Side-chain swaps in a minibinder against the TonB C-terminal domain

The target was the C-terminal region of a TonB protein from Chitinophaga.

Target sequence: MWIMESRNLAYPLTMKSLLTACLLLLGIQMGAFCQSGCATYYNFTEVPPKYPGEEMGIMKHAQDKILPLVSAFYKNVDLDPGNWITSLWATLYINKRGTVVDVDIPDDRVRGSLRQHLCDEFLKMKGWKPARQDSQPVCATYPYTIRCIRWQD

Starting binder sequence: MRKYFMNVFDTPKATLFQLTVEDEDGNETTYYVSTNPDDDGYGAEFEREDDADVFVVYLKDEDGDDIIITVYIYDDGSYEVEE

Modelled complex:
Amino acid sequence: MWIMESRNLAYPLTMKSLLTACLLLLGIQMGAFCQSGCATYYNFTEVPPKYPGEEMGIMKHAQDKILPLVSAFYKNVDLDPGNWITSLWATLYINKRGTVVDVDIPDDRVRGSLRQHLCDEFLKMKGWKPARQDSQPVCATYPYTIRCIRWQD
Amino acid sequence: MRKYFMNVFDTPKATLFQLTVEDEDGNETTYYVSTNPDDDGYGAEFEREDDADVFVVYLKDEDGDDIIITVYIYDDGSYEVEE
């Protein structure tokens, strides 16, 4: 009777070591998720995010990539041009390395495949310099806005 | 009289215009104008009013003569151009 209970003491220590190893493995997985993105994005910074060519580069990107994409979608679904959007308001989420990692387009008329294609095009943008606050790169938003859109193509 | 068409791009540092002017004969000229004094395309001044963004835009025609227009962009998305 006593000999069997003494061996049980050794086994509980082994069980505790196994439980500790499992918790460490779970912690490693949780740590990897916590390191995958920015916790906080600034909406205003001392130095905003900068795209190659700055403001002219943004306008060129809009003309070359964004407006043709919207036009092609509306032509494909045969929507009367009087009912096409005349503005696009997008918020780009740009991390400390200048990568666009998320896009918000709040307009309910921008949905489905149009929304998906627009978001994909924004996510493809390259060459952003990150925002800076107190001389440090920070995660920040960039307001990407086109208004008064005239559709002639 | 002239007709004016635009796409307007707002950025943190500037408002940019892709402005097309159609003359009485139907000829179109496109101008690229910025509100930022540091831009090569600088040619617009901005003032915020109660219900509108107001821009005074300075253009040159083919002969180098001034075209000066006032663009009102209202909060409801409508706009007006005044010569």

All structures and binding outcomes described here were computed, not measured.

1. The first trial changed the binder's Glu47 to Arg, at a fourth-strand position with no steady target contact. The swap was computed to be favorable. Arg47 made no steady contact either, but the pose shifted: binder Met1 reached the target's Gln152 and binder Arg2 formed backbone hydrogen bonds with its Asp153, while binder Asn7 and Val8 lost some contacts. The charge reversal presumably acted indirectly. This design became the parent sequence, the baseline for comparison, which only a favorable trial could replace.

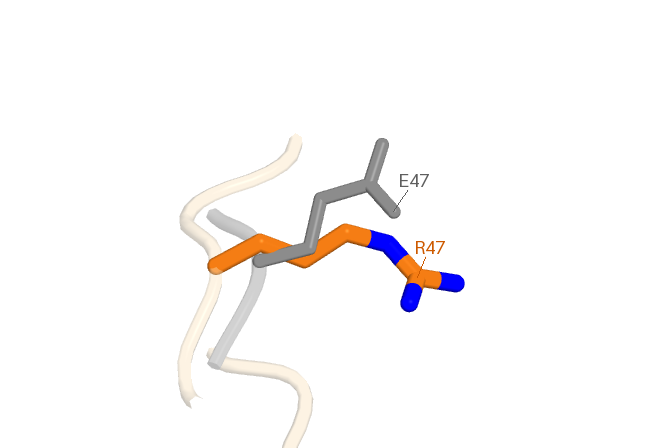
Glu47 to Arg, with the old binder overlaid on the new pose and no target residue near enough to draw; close-ups show old side chains gray, new ones orange and target residues blue. The close-ups each come from a single predicted structure, whose polar contacts are dashed; the discussion ignores those that don't recur across predictions.

2. Phe5, which lay in the binder's first strand against the target's Arg150, was changed to Tyr. The swap was computed to be neutral and was not kept. Tyr5 rested on the same arginine, suggesting that either aromatic ring served and the hydroxyl added little here.

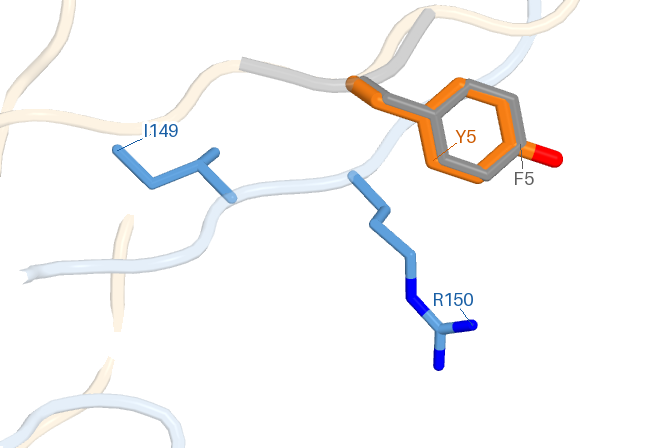
Phe5 to Tyr, beside target Ile149 and Arg150.

3. Phe5 to Tyr was combined with Ile69 to Leu. The binder's Phe5 had touched target Arg150, and its sixth-strand Ile69 target Trp151. Together the swaps were computed to be favorable, and both entered the parent sequence. Each new residue kept the same partner. Since Tyr5 alone had been neutral, leucine or the combination probably supplied the gain, although the contacts did not show how.

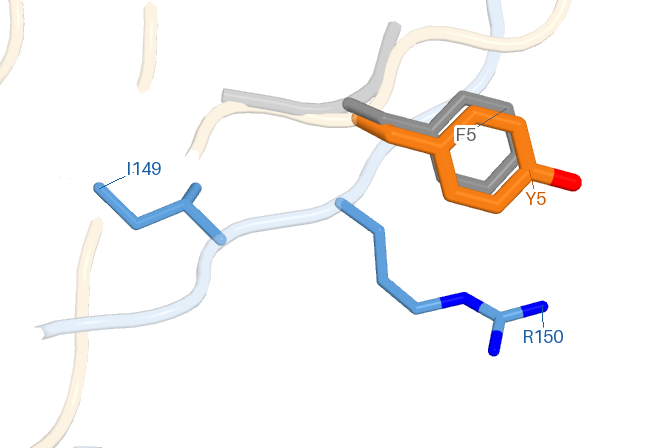
Phe5 to Tyr, with target Ile149 and Arg150.

4. Next came Met6 to Val and Gln18 to Ser. In the binder's first strand, Met6 had paired its backbone with target Ile149 and packed against Trp151; second-strand Gln18 had hydrogen-bonded to target Gln63. The result was computed to be strongly unfavorable. Ser18 kept that bond, but Val6 only grazed target Cys148 and Arg150. The pose shifted, binder Val8 paired with target Cys148, and the terminal contacts from trial 1 disappeared. The strand may have slipped without methionine's long side chain, though neither swap was tested alone.

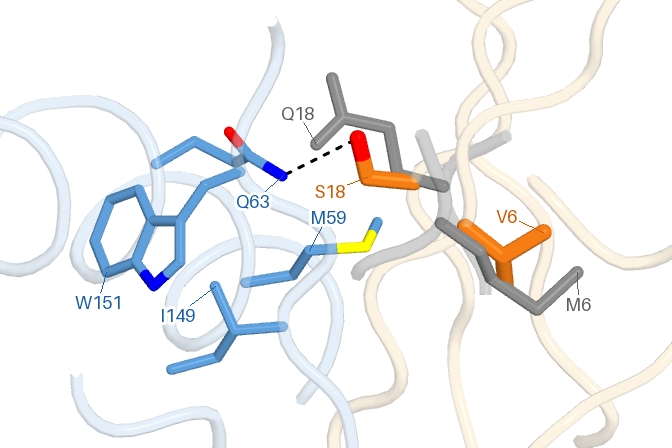
Met6 to Val and Gln18 to Ser, with target Met59, Gln63, Ile149 and Trp151.

5. Lys3 to Leu was paired with Ile73 to Glu. The binder's first-strand Lys3 had rested on target Gln152, and its sixth-strand Ile73 on target Arg147 and Ile149. This pair was computed to be highly unfavorable. Glu73 formed a salt bridge with Arg147 but left Ile149, Leu3 found no steady partner, and binder Met1 and Arg2 lost their contacts with the target's tail. The new ion pair apparently could not repay these losses.

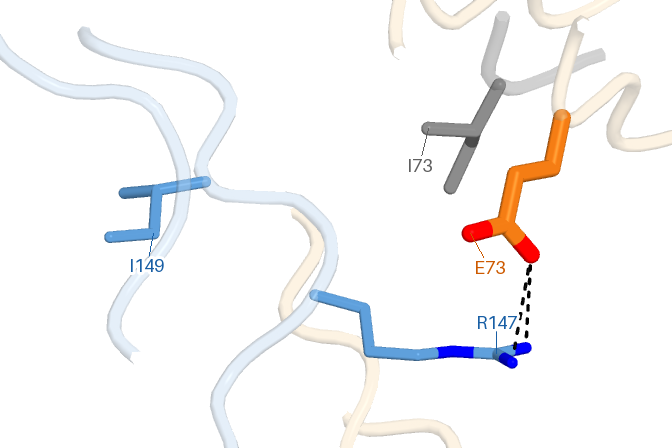
Ile73 to Glu, near target Arg147 and Ile149.

6. This trial changed Asp10 to Gln and returned Leu69 to Ile. The binder's first-strand Asp10 had paired its backbone with target Thr145, packed against it and formed a salt bridge with Arg147; Leu69 had touched target Trp151. The combination was computed to be favorable and became the parent sequence. Gln10 kept the Thr145 contacts and hydrogen-bonded to Arg147, while Ile69 stayed on Trp151. Binder Phe9, Thr11 and Leu16 gained packing on the target's helical Gln63, Ile58 and Met56, respectively. Better seating against the helix may explain the gain, which could not be assigned to either swap.

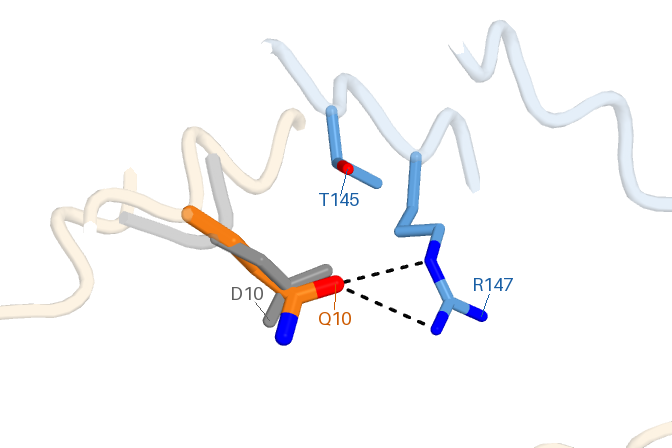
Asp10 to Gln, with target Thr145 and Arg147.

7. The binder's Gln10, in contact with target Thr145 and Arg147, was changed to Ala. The computed effect was strongly unfavorable. Ala10 preserved the backbone pairing and packing with Thr145 but could not hydrogen-bond to Arg147, and binder Val71 lost touch with target Ile149. The position appeared to need a polar side chain that could reach the arginine.

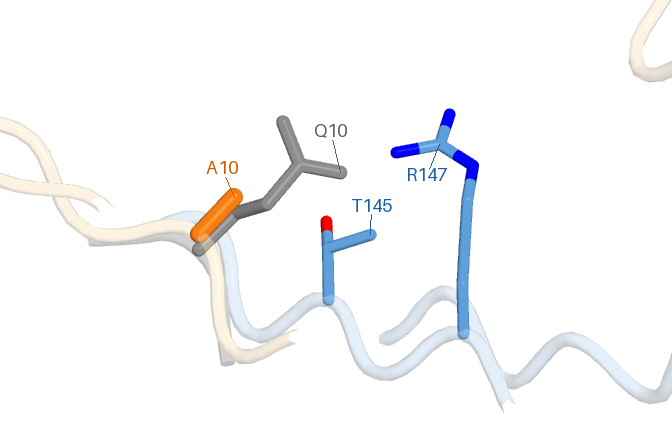
Gln10 to Ala, with target Thr145 and Arg147.

8. Tyr32, in the binder's third strand, had packed against the target's helical Met59 and was changed to Trp. The swap was computed to be unfavorable. Trp32 found no partner beyond Met59, binder Val71 left target Ile149, and binder Glu83 approached the similarly charged target Asp153. The larger ring may have disturbed the fit elsewhere.

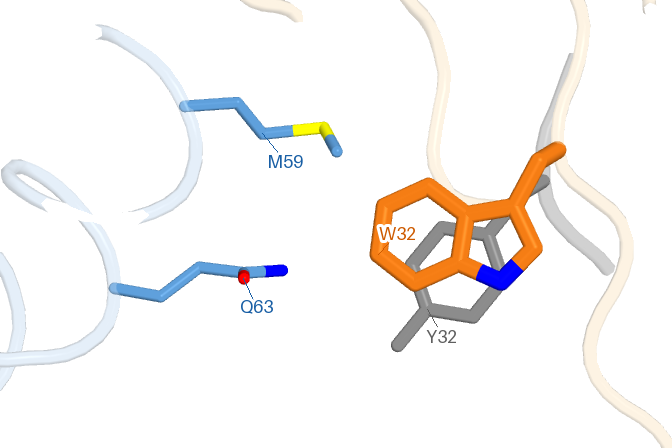
Tyr32 to Trp, beside target Met59 and Gln63.

9. Thr11 to Arg was tried with Tyr79 to Met. The binder's first-strand Thr11 had touched target Glu55 and Ile58. Its seventh-strand Tyr79 had packed among target Asn83, Trp84, Ile85 and Ile149, hydrogen-bonding to the backbones of Trp84 and Arg150. The pair was computed to be severely unfavorable, and no reliable binding arrangement emerged. Methionine lacks tyrosine's ring and hydroxyl, and arginine is far longer than threonine, so either swap could have been responsible.

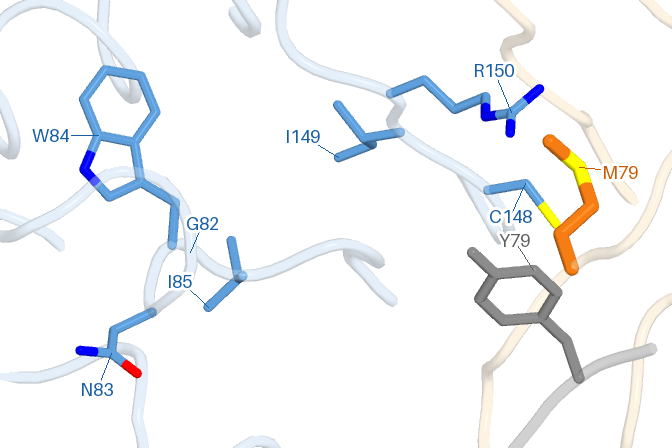
Tyr79 to Met, with target Gly82 to Ile85 and Cys148 to Arg150.

10. The swap Tyr4 to Phe altered a first-strand binder residue that had paired its backbone with target Trp151, packed against Trp151 and Asp153, and hydrogen-bonded to Asp153. It was computed to be unfavorable. Phe4 kept the pairing and packing but lost the bond to Asp153, and binder Val8 and Val71 also lost packing. The hydroxyl probably helped secure this end of the strand.

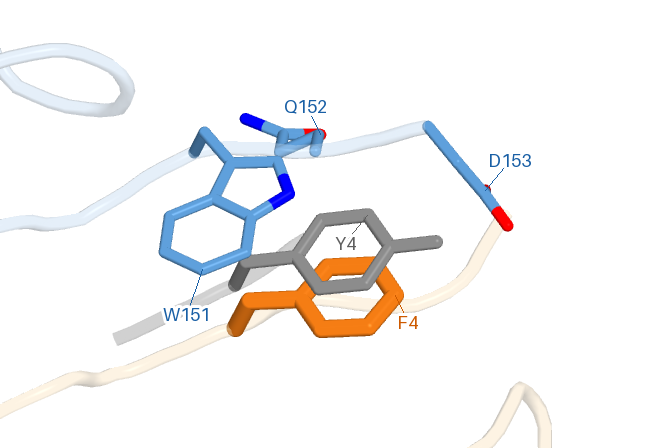
Tyr4 to Phe, with target Trp151, Gln152 and Asp153.

11. The binder's Thr11, lying against target Glu55 and Ile58, was changed to Tyr. The outcome was computed to be strongly unfavorable. Tyr11 kept both partners, reached target Tyr142 and hydrogen-bonded to the backbone of target Met59. However, binder Val8, Phe9 and Val71 each lost a packing contact, suggesting that the bulky ring gained locally at the expense of the wider interface.

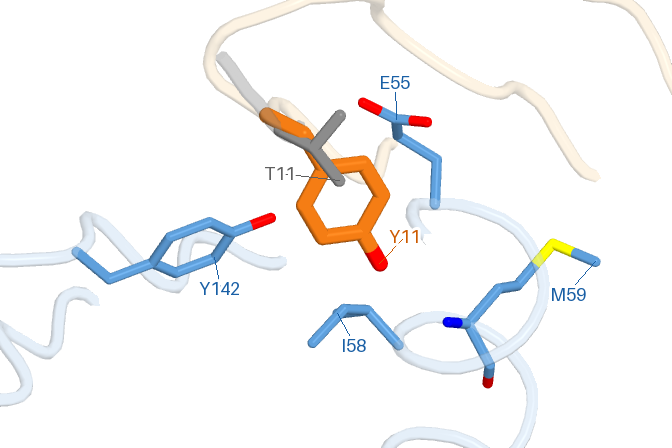
Thr11 to Tyr, among target Glu55, Ile58, Met59 and Tyr142.

12. Tyr4 to Phe and Tyr5 to Phe were made together. The binder's Tyr4 had engaged target Trp151 and Asp153, and its Tyr5 target Arg150. The double swap was computed to be highly unfavorable, more so than Phe4 alone. Both rings kept their packing, but the position 4 hydrogen bond to Asp153 vanished, as did that from binder Tyr79 to target Trp84. The Tyr5 hydroxyl, dispensable in trial 2, seemed to matter in this background, for reasons its own contacts did not reveal.

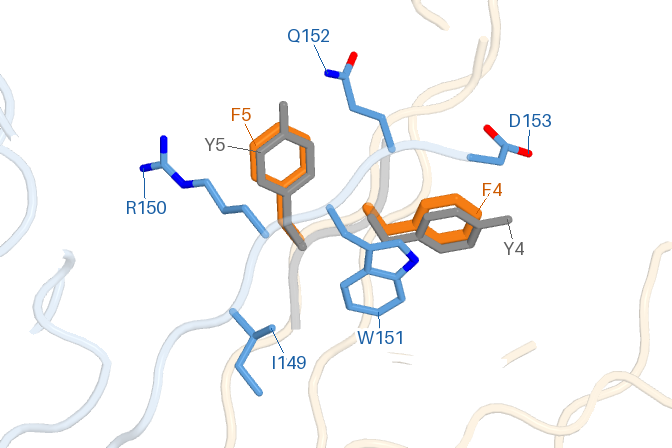
Tyr4 to Phe and Tyr5 to Phe, along target Ile149 to Asp153.

13. Arg2 to Lys accompanied Val81 to Asp. Arg2, in the binder's opening loop, had packed against target Asp153 and made backbone hydrogen bonds with it; seventh-strand Val81 had touched target Trp151. Computation rated the pair strongly unfavorable. Lys2 retained only the backbone pairing, Asp81 remained against Trp151, and binder Tyr79 lost contact with target Trp84. A carboxylate against the largely nonpolar indole was a plausible cost, though the lysine may have contributed.

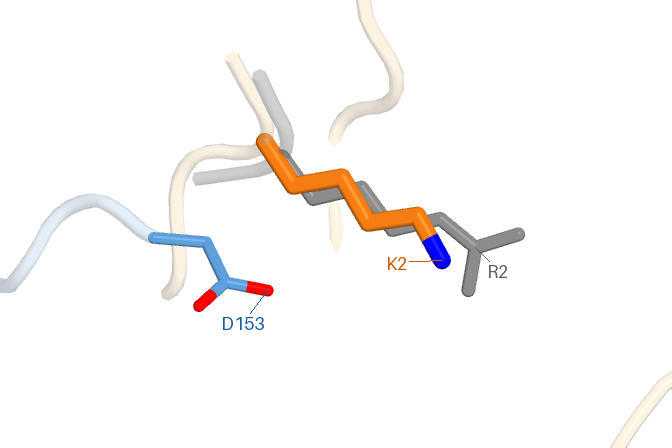
Arg2 to Lys, beside target Asp153.

14. Tyr4 to His was joined by Asn7 to Asp in the binder's first strand. Tyr4 had held target Trp151 and Asp153, whereas Asn7 had only brushed target Leu67, Arg147 and Cys148. These swaps were computed to be highly unfavorable. Both new residues reproduced the old contacts, including the hydrogen bond to Asp153, although binder Arg2, Thr11 and Leu16 each lost an interaction. The local contacts did not explain the penalty, but showed that preserving the Asp153 bond was not enough.

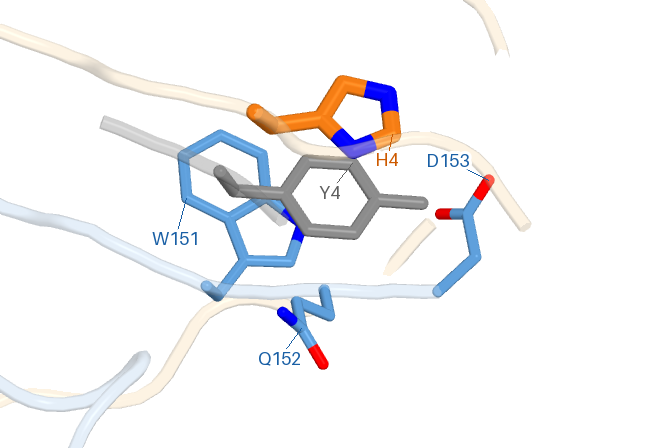
Tyr4 to His, with target Trp151, Gln152 and Asp153.

15. Lys3 to Ser was combined with Ile73 to Glu. The binder's Lys3 had touched target Gln152, and its Ile73 target Ile85, Arg147 and Ile149. The change was computed to be unfavorable. Ser3 hydrogen-bonded to Gln152, and Glu73 packed against Arg147 and formed a salt bridge with it, but lost both isoleucines. Binder Tyr79 also lost its bond to target Arg150. As in trial 5, giving up nonpolar packing may have been costly, although position 3 changed both times.

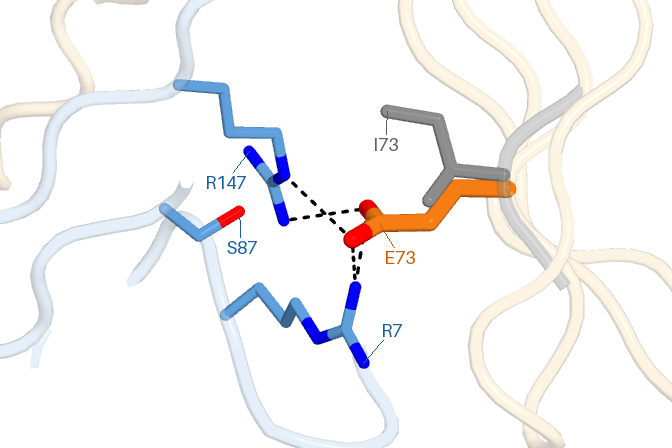
Ile73 to Glu, with the old binder overlaid on the new pose, near target Arg7, Ser87 and Arg147.

16. This trial made Phe9 to Glu and Lys13 to Asn. The binder's first-strand Phe9 had nestled among target Met59, Ala62, Gln63, Leu67 and Ile146; its loop residue Lys13 had touched target Glu55 and formed a salt bridge with Glu54. The result was computed to be severely unfavorable, with no dependable pose. Placing a charge in a mostly hydrophobic pocket while removing an ion pair offered a likely explanation.

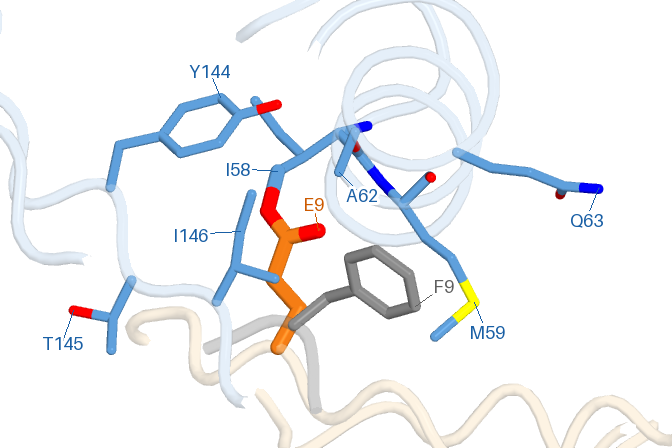
Phe9 to Glu, with target Ile58, Met59, Ala62, Gln63 and Tyr144 to Ile146.

17. Arg2 to Lys was paired with Phe9 to Gln. The binder's Arg2 had engaged target Asp153, and Phe9 had filled the pocket between the target's helix and Ile146. The computed outcome was strongly unfavorable. Lys2 kept the backbone bonds but not the packing, while Gln9 lost all the ring's partners and touched only target Ile58, which binder Thr11 released. The pocket seemed ill-suited even to an uncharged polar residue, though Lys2 complicated that reading.

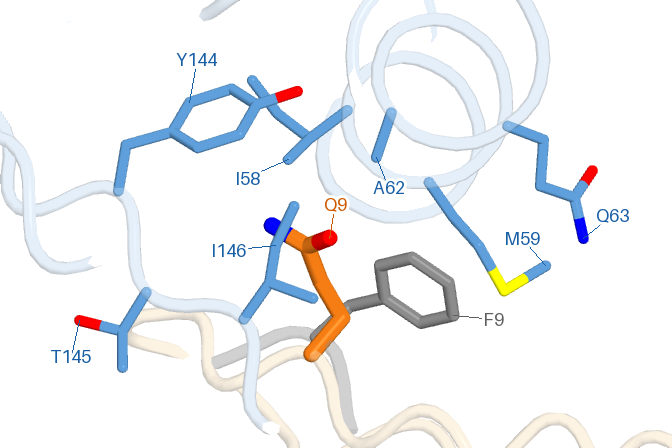
Phe9 to Gln, with target Ile58, Met59, Ala62, Gln63 and Tyr144 to Ile146.

18. Tyr5 to Arg was tried with Met6 to Thr. The binder's Tyr5 had lain on target Arg150, and its Met6 had engaged target Ile149 and Trp151. The pair was computed to be unfavorable. Arg5 touched Arg150 and Gln152, while Thr6 only skimmed target Cys148 and Arg150. The pose shifted, with binder Val8 pairing with Cys148 and binder Arg2 losing its bonds to target Asp153. The resemblance to trial 4 suggested that short, branched residues at position 6 let the strand slip.

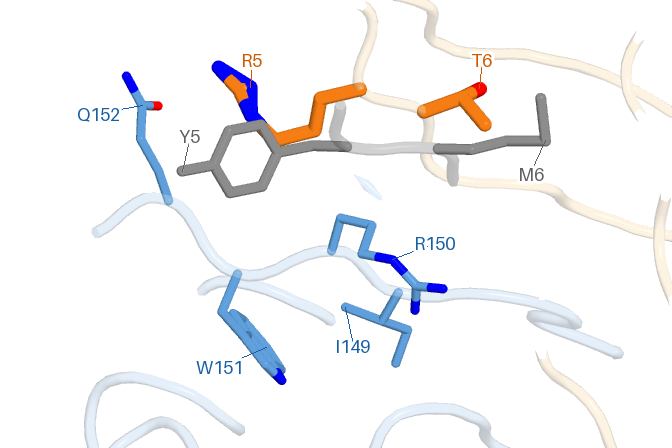
Tyr5 to Arg and Met6 to Thr, along target Ile149 to Gln152.

19. Met1 to Ala was combined with Thr11 to Arg. The binder's terminal Met1 had touched target Gln152, and Thr11 target Glu55 and Ile58. The swaps were computed to be severely unfavorable, and the model gave no trustworthy complex. Arg11 was shared with trial 9, and Tyr11 alone had also been costly, pointing to limited room at this position, although Ala1 may have contributed.

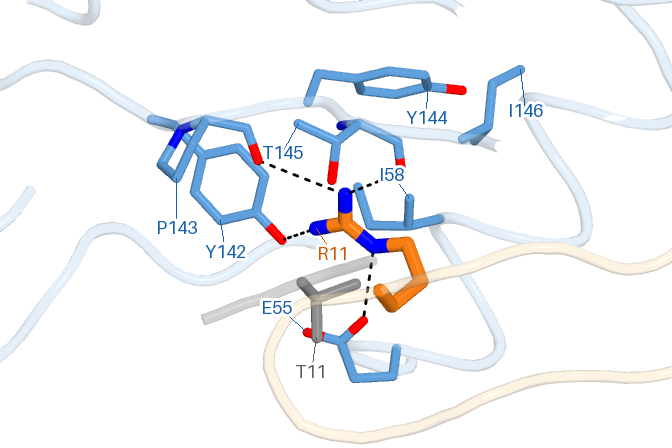
Thr11 to Arg, with target Glu55, Ile58 and Tyr142 to Ile146.

The best design overall came from trial 6 and was computed to be far more favorable than the start, with a confidently predicted interface. It carried Phe5 to Tyr, Asp10 to Gln and Glu47 to Arg, with Ile69 restored.

Final binder sequence: MRKYYMNVFQTPKATLFQLTVEDEDGNETTYYVSTNPDDDGYGAEFRREDDADVFVVYLKDEDGDDIIITVYIYDDGSYEVEE

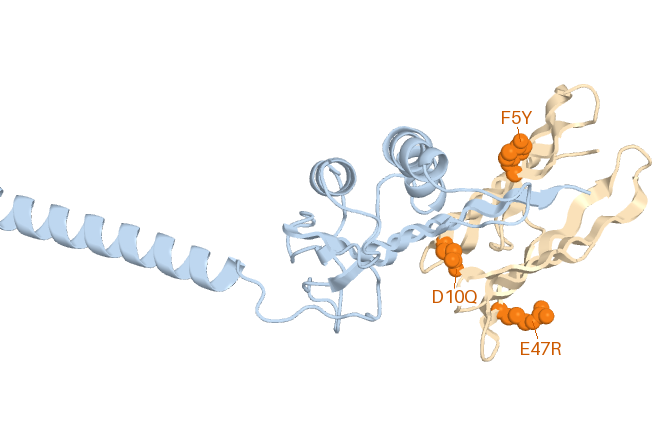
The final complex, with the target pale blue, the binder pale orange and side chains that differ from the start as orange spheres.

The predictions favored a binder whose first strand paired with the target's Thr145, Arg147, Ile149 and Trp151, with binder Arg2 continuing onto Asp153. Single swaps gave the clearest preferences: tyrosine's hydroxyl at binder position 4 for target Asp153, a hydrogen-bonding glutamine at 10 for Arg147, a compact threonine at 11, tyrosine over tryptophan at 32, and arginine over glutamate at 47, away from the interface.

Paired swaps suggested, less firmly, a hydrophobic ring at binder position 9 for the helix-side pocket, a long methionine at 6 against target Trp151, and tyrosine at 5 over Arg150. They also supported nonpolar Ile73 and Val81, Tyr79 reaching the target's Asn83 to Ile85 loop, and Lys13 opposite target Glu54.

The predictions disfavored bulk at binder position 11, short branched residues at 6, polar residues at 9, and acidic residues on the nonpolar patches at 73 and 81. An added salt bridge or hydrogen bond did not improve predicted binding when packing was lost along with it.